A minibinder for an archaeal DUF3303 domain

The binder covers a patch of an archaeal DUF3303 domain-containing protein where a strand edge runs beside a helix, with a serine-rich stretch at one end. Every structure and binding outcome here is computed by a prediction model; none is measured in an experiment.

The target: MLFGVFAVHSPESCPLNNKKSKTTFLKIESKLKKSIKNHNINKLIAFYMSVLEHEWIIILDAKSAHDIETMCMDVGISSTSTVKIVPLNEFSKAIEKIRKS

The 66-residue starting design: DDEAVRRVLNAFSNYHRLVRQGEYSRRERRKSRRRIRRLLRGIPDSPARRFLRRQAAAFGLSDLFR

Computed backbone of the complex, before any changes:
């Protein structure tokens, strides 16, 4: 099942504006990539940053949003950002559901 | 501190969103609530904890403070 993780940090804590934040966010990025299996997540599909929005965008394949939230806490993203975990459907599946309603 | 409070607010928000969207089974809701209780035990009686108690109603989690 697809999930989006949308993590927004403040402009003041942006890793591009602050050496302490840079170290913190690089550690989080490293931990996230190394810990996918350990958190029962099937696959890291996409990992993007919007610099202007101060936002990390992470697309994951997982069985449970609970496992994703656990990972976010353990790697430290939930301590540094406002984190939104959202279930996603492939567009073809979403539009098919809409047509049948 | 700010990090501990942020972790709880994230947990509140995500619990509410995922329950409303039907993505949390009964077991997953129970696990999530148990985690939130653990996070709250790490926050001493303080203005921050009272603030979290006031916010909890908006997320259907007021009972965790009883």
């Amino acid at each position: 099942m697809l999930f989006g993780v949308f993590a927004v940090h403040s402009p003041e804590s942006c890793p591009l504006n602050n050496k302490k934040s840079k170290t913190t966010f690089l550690k989080i990025e490293s931990k996230l990539k190394k810990s996918i299996k350990n958190h029962n997540i099937n696959k890291l599909i996409a990992f993007y940053m919007s610099v202007l929005e101060h936002e990390w965008i992470i697309i994951l394949d997982a069985k449970s949003a609970h496992d994703i939230e656990t990972m976010c806490m353990d790697v430290g993203i939930s301590s540094t950002s406002t984190v939104k975990i959202v279930p996603l459907n492939e567009f073809s599946k979403a539009i098919e559901k809409i047509r049948k309603s | 501190d700010d990090e501990a409070v942020r972790r709880v607010l994230n947990a509140f928000s995500n619990y509410h969103r995922l329950v409303r969207q039907g993505e949390y089974s009964r077991r997953e809701r129970r696990k999530s609530r148990r985690r939130i209780r653990r996070l709250l035990r790490g926050i001493p009686d303080s203005p921050a904890r009272r603030f979290l108690r006031r916010q909890a109603a908006a997320f259907g989690l007021s009972d965790l403070f009883r």

The binder's first helix follows target residues 78 to 87, and its second lies against the target helix carrying H66, E69 and M73. Each step makes replacements in the binder and is compared with the template, the best design so far.

What happens with Q21->M, K31->G and R35->E together? Q21 rests on the target's P87 and K31 on its H66, while R35 hydrogen-bonds to target H66 and T70, touches M73 and forms a salt bridge with E69. The combination is expected to hurt, and no reliable binding arrangement emerges. Glutamate may repel E69 and glycine may loosen the helix, but their effects cannot be separated.

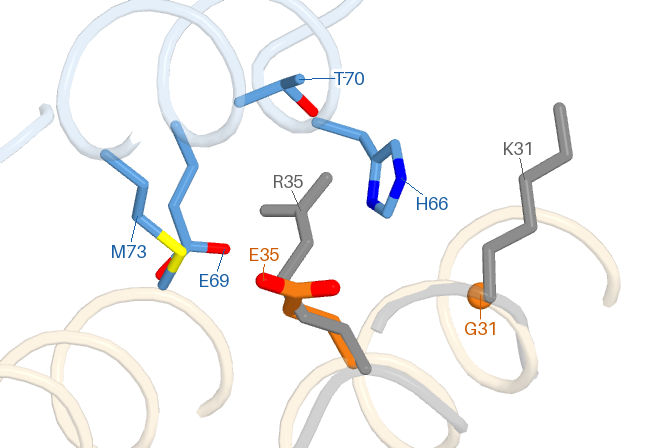
R35->E and K31->G are overlaid on the template's pose near target H66, E69, T70 and M73, with old side chains gray, new ones orange and target residues blue. Here and below, any dashes link polar atoms that lie close in one sampled model; some don't hold up in repeat predictions, and the text doesn't count them.

How does S32->R fare alone? The serine only grazes the target's H66 and E69. This variant is a poorer predicted binder, with an uncertain position on the target. Arginine could in principle pair with E69, but it may be too bulky here or too close to the binder's other positive charges.

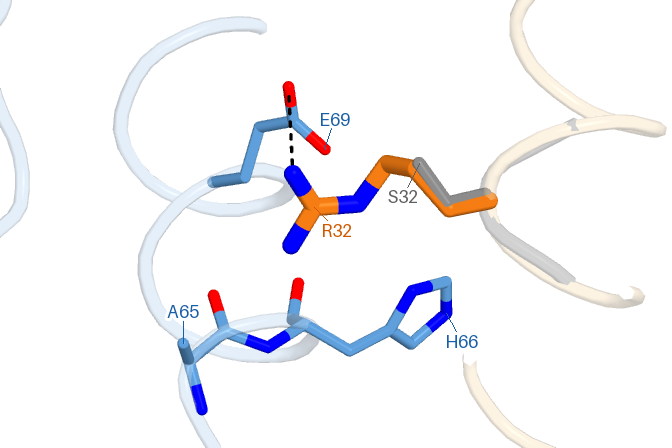
S32->R is shown beside target A65, H66 and E69.

What about N14->Y with E28->H? N14 hydrogen-bonds to the target backbone at V83 and I85, and E28 to the target's S64. The pair is computed to be unfavorable, and the model cannot place the binder with confidence. Losing polar anchors on both helices at once may be the cause.

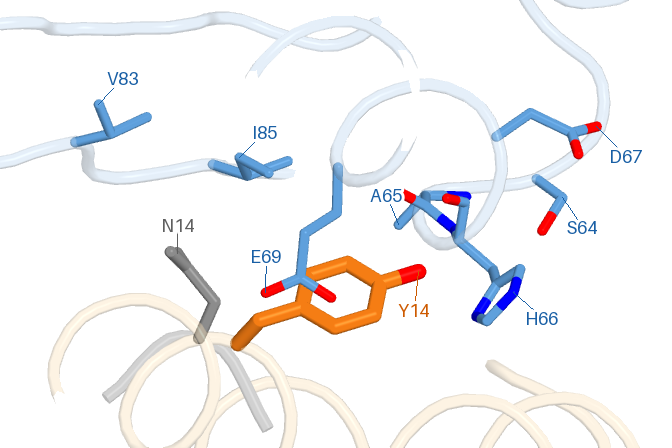
N14->Y is overlaid on the template's pose near target A65, H66, E69, V83 and I85.

Where do E3->G, E28->D and Q55->E lead? E3 lies against the target's S79, E28 bonds to its S64, and Q55, in the binder's third helix, has no lasting target contact. This step is expected to help, and all three replacements enter the template. D28 keeps the S64 bond and also meets target H66, G3 only brushes S78 and S79, and E55 stays clear. The shorter acid may fit more snugly, though no single replacement can take the credit.

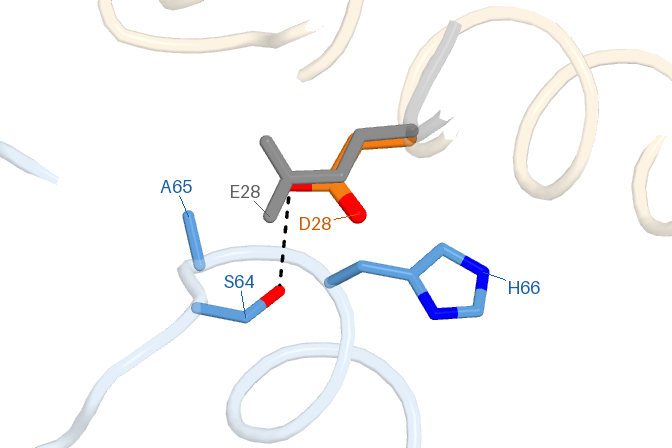
E28->D is shown with target S64, A65 and H66.

What follows from R17->V, E23->S and R35->S? R17 leans on the target's K84, E23 touches its M1 and P87, and R35 spans its helix from H66 to M73. The result is a poorer predicted binder with no dependable pose. All three side chains shrink, and serine probably covers little of the surface that R35 reaches.

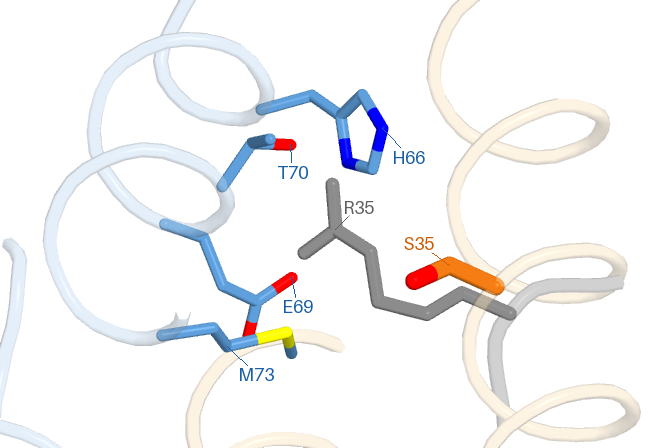
R35->S is shown facing target H66, E69, T70 and M73.

How do R7->E, N10->D and E23->Q change things? R7 touches the target's S78 and hydrogen-bonds to S79, N10 bonds to the target backbone at S78, S81 and V83, and E23 meets M1 and P87. Together they are expected to hurt badly, and the binder's placement becomes unreliable. Aspartate has asparagine's shape but cannot donate hydrogen bonds to backbone carbonyls, which makes it one plausible cause.

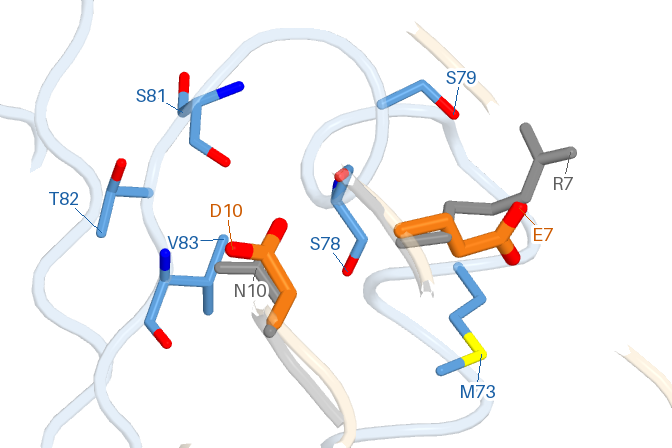
N10->D and R7->E are overlaid on the template's pose near target S78, S79, S81, T82 and V83.

What does L18->V do by itself? The leucine sits against the target's A65. This small change is computed to be strongly unfavorable, leaving no trustworthy pose. Valine is shorter and less suited to helices, so it may fall short of A65 or unsettle the binder's first helix.

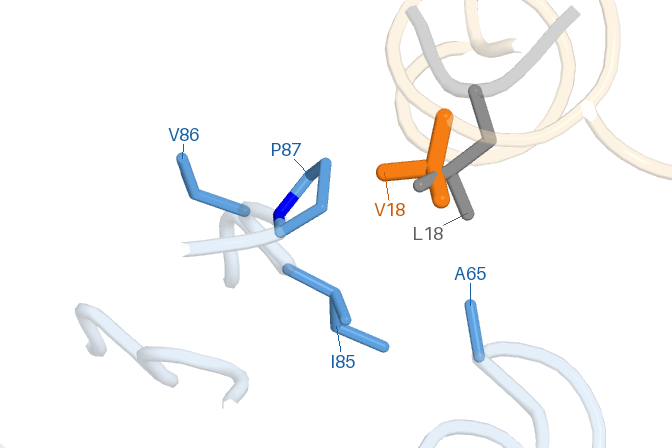
L18->V is shown near target A65, I85, V86 and P87.

And G3->L? The glycine hardly reaches the target's S78 and S79. Leucine here is expected to hurt. It does lie against S79, but the binder's R35 stops packing against target H66. A greasy side chain probably gains little from a polar serine, although the contacts do not explain the distant loss.

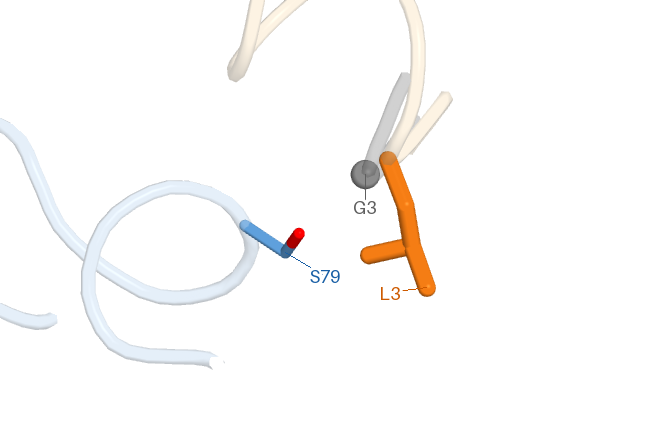
G3->L is shown next to target S79.

What comes of N10->Y alone? The asparagine bonds to the target backbone at S78, S81 and V83 and nestles against T82. The variant is a much poorer predicted binder, and the model settles on no convincing complex. A large ring probably cannot reproduce the bonds that a compact amide makes in this spot.

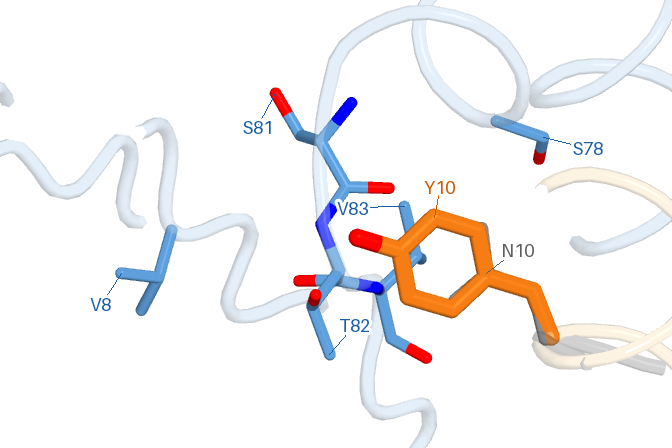
N10->Y is overlaid on the template's pose near target S78, S81, T82 and V83.

How does the design respond to N14->E, Y24->E and L39->W? N14 holds the target's strand at V83 and I85, Y24 covers its A65 and H66, and L39 touches its M73. The trio is computed to be very unfavorable, with the pose left in doubt. Two new acids near the target's E69 may be repelled, and tryptophan may crowd M73.

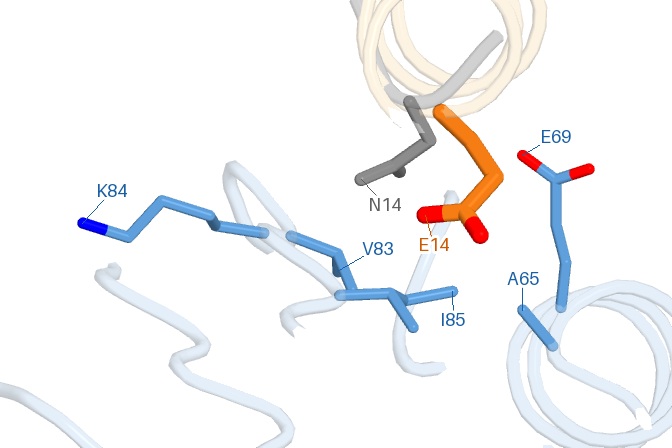
N14->E is overlaid on the template's pose near target A65, E69, V83, K84 and I85.

What if N14->Y is paired with K31->R? N14 bonds to the backbone of target V83 and I85, and K31 touches target H66. Predicted binding is about unchanged, so the template stays. Y14 gives up the strand bonds but lies against target A65, H66, E69 and I85 and hydrogen-bonds to H66, which R31 also touches. Elsewhere the binder's R7 and D28 gain hydrogen bonds, while R6, N10 and L18 each lose a contact. Gains seem to offset losses, so the earlier setback with tyrosine may have depended on its accompanying residues.

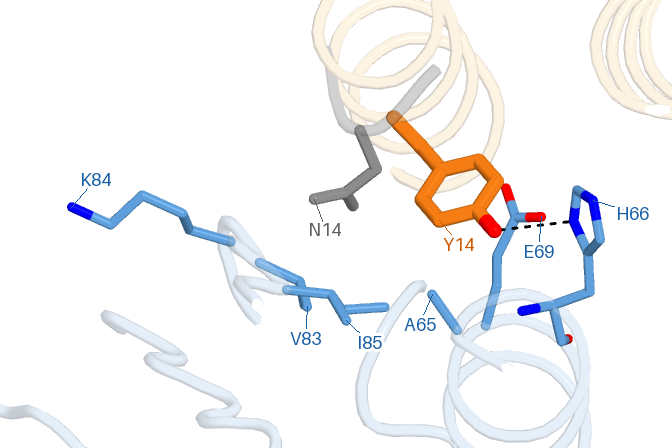
N14->Y is shown among target A65, H66, E69, V83 and I85.

What is the effect of N10->K with S32->L? N10 makes its backbone bonds to target S78, S81 and V83, while S32 skims H66 and E69. This step is expected to hurt greatly, and it yields no credible placement. Lysine is probably too long for the asparagine's site, though added bulk at binder position 32 may contribute.

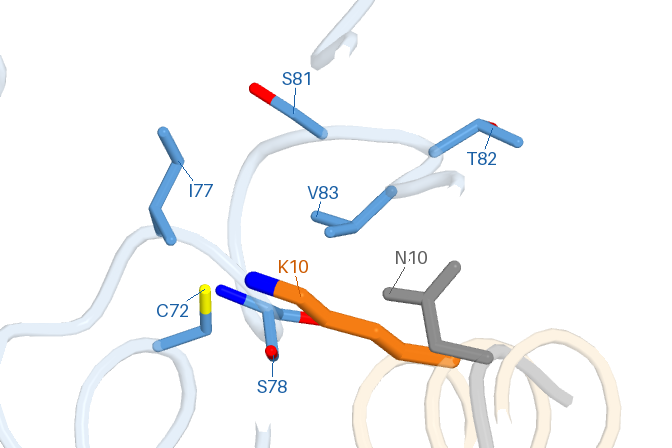
N10->K is overlaid on the template's pose near target S78, S81, T82 and V83.

How do R35->M and A58->K turn out? R35 has the salt bridge to target E69, a hydrogen bond to H66 and contacts with T70 and M73; A58 has no steady contact with the target. The variant is a far better predicted binder and becomes the template. M35 lies across target H66, E69 and M73, and the binder's R7 now reaches M73 too. K58 stays off the interface. A long nonpolar chain may suit this patch better than a charge that must shed water, though the two replacements are not tested apart.

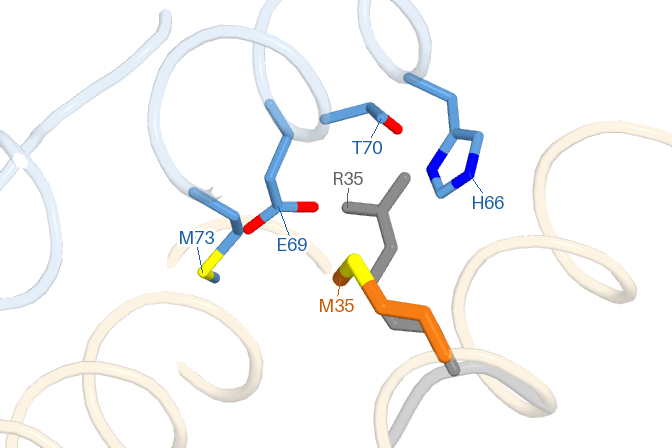
R35->M is shown against target H66, E69, T70 and M73.

What do G3->L, R17->A and E23->R bring? G3 is barely in reach of target S78 and S79, R17 rests on K84, and E23 touches M1 and P87. The set is computed to be highly unfavorable. L3 meets S79, A17 loses hold of the target, and R23 keeps only P87. The binder's L18 gains target P87, but its L39 leaves M73. Leucine at position 3 is already unfavorable alone, and uncovering K84 may add to the cost.

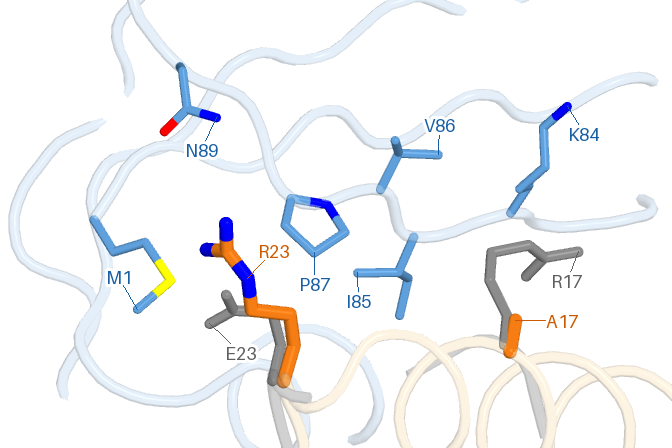
E23->R and R17->A are shown near target M1, K84, V86 and P87.

What about R17->I, L18->W and Q21->M? The old residues touch the target's K84, A65 and P87, respectively. This gives a much poorer predicted binder. I17 and M21 keep their partners, and W18 spreads over target F3, A65, I85 and P87, bonding to the I85 backbone. However, the binder's Y24 loses A65 and a hydrogen bond to E69, and its E23 loses M1. The large ring may be pushing the neighboring binder loop away.

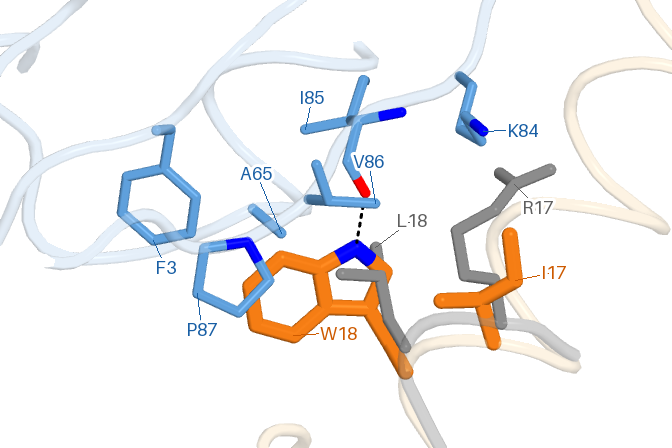
L18->W and R17->I are shown with target F3, A65, K84, I85 and P87.

Where do Q21->L, D28->N and M35->A take the design? Q21 touches target P87, D28 bonds to S64 and meets H66, and M35 covers H66, E69 and M73. They are expected to hurt considerably. L21 keeps P87, but N28 loses the S64 bond and A35 retains only M73. New hydrogen bonds from the binder's R17 to target I85 and from its S32 to E69 apparently cannot make up for the thinner contact along the target helix.

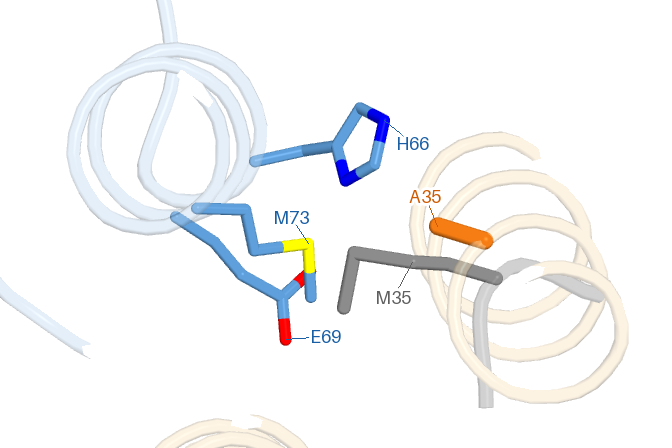
M35->A is shown opposite target H66, E69 and M73.

What does E23->A do on its own? This binder loop residue touches the target's M1 and P87. The replacement is computed to be favorable and joins the template. A23 keeps P87 and lets go of M1, while the binder's L18 gains target I85. Removing a charge beside nonpolar residues may let this region settle closer.

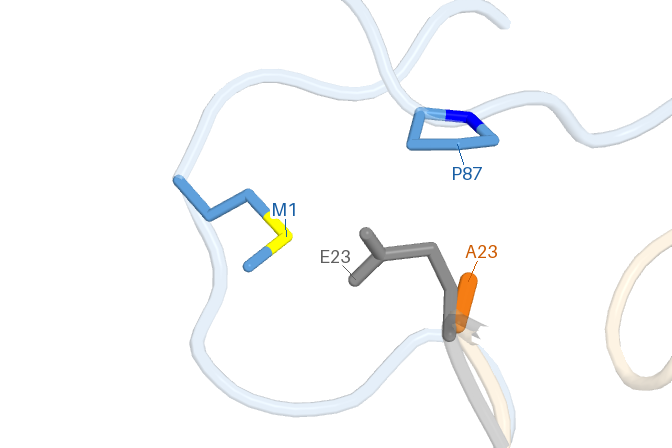
E23->A is shown near target M1 and P87.

The best design overall carries E3->G, E23->A, E28->D, R35->M, Q55->E and A58->K. It is a far better predicted binder than the start, with a confidently modelled interface.

Its sequence: DDGAVRRVLNAFSNYHRLVRQGAYSRRDRRKSRRMIRRLLRGIPDSPARRFLRREAAKFGLSDLFR

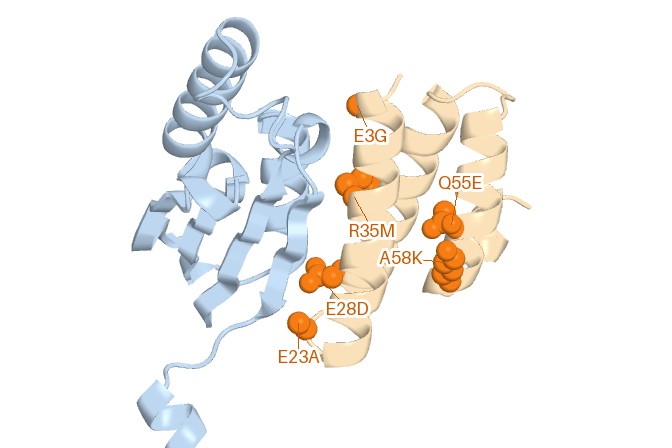
The final complex has the target in pale blue, the binder in pale orange and side chains that differ from the start as orange spheres.

The predictions favor a binder that hydrogen-bonds to the target's exposed backbone and covers the adjacent helix with medium-sized nonpolar side chains. Asparagine at binder position 10 looks central, bonding to target S78, S81 and V83; every variant replacing it fares far worse. N14 continues those bonds to I85, although tyrosine breaks even alongside R31. The binder's R6 and R7 hold the target's S79 region, and its R17 lies over K84.

On the target's helix, the predictions favor leucine at binder position 18 against A65, tyrosine at 24 over A65 and H66, aspartate at 28 by S64, and methionine at 35 with leucine at 39 against M73. Alanine suits position 23 beside P87. Single replacements argue against valine at 18, tyrosine at 10, arginine at 32 and leucine at 3. With less certainty, combined replacements argue against tryptophan at 18 and short or acidic side chains at 35.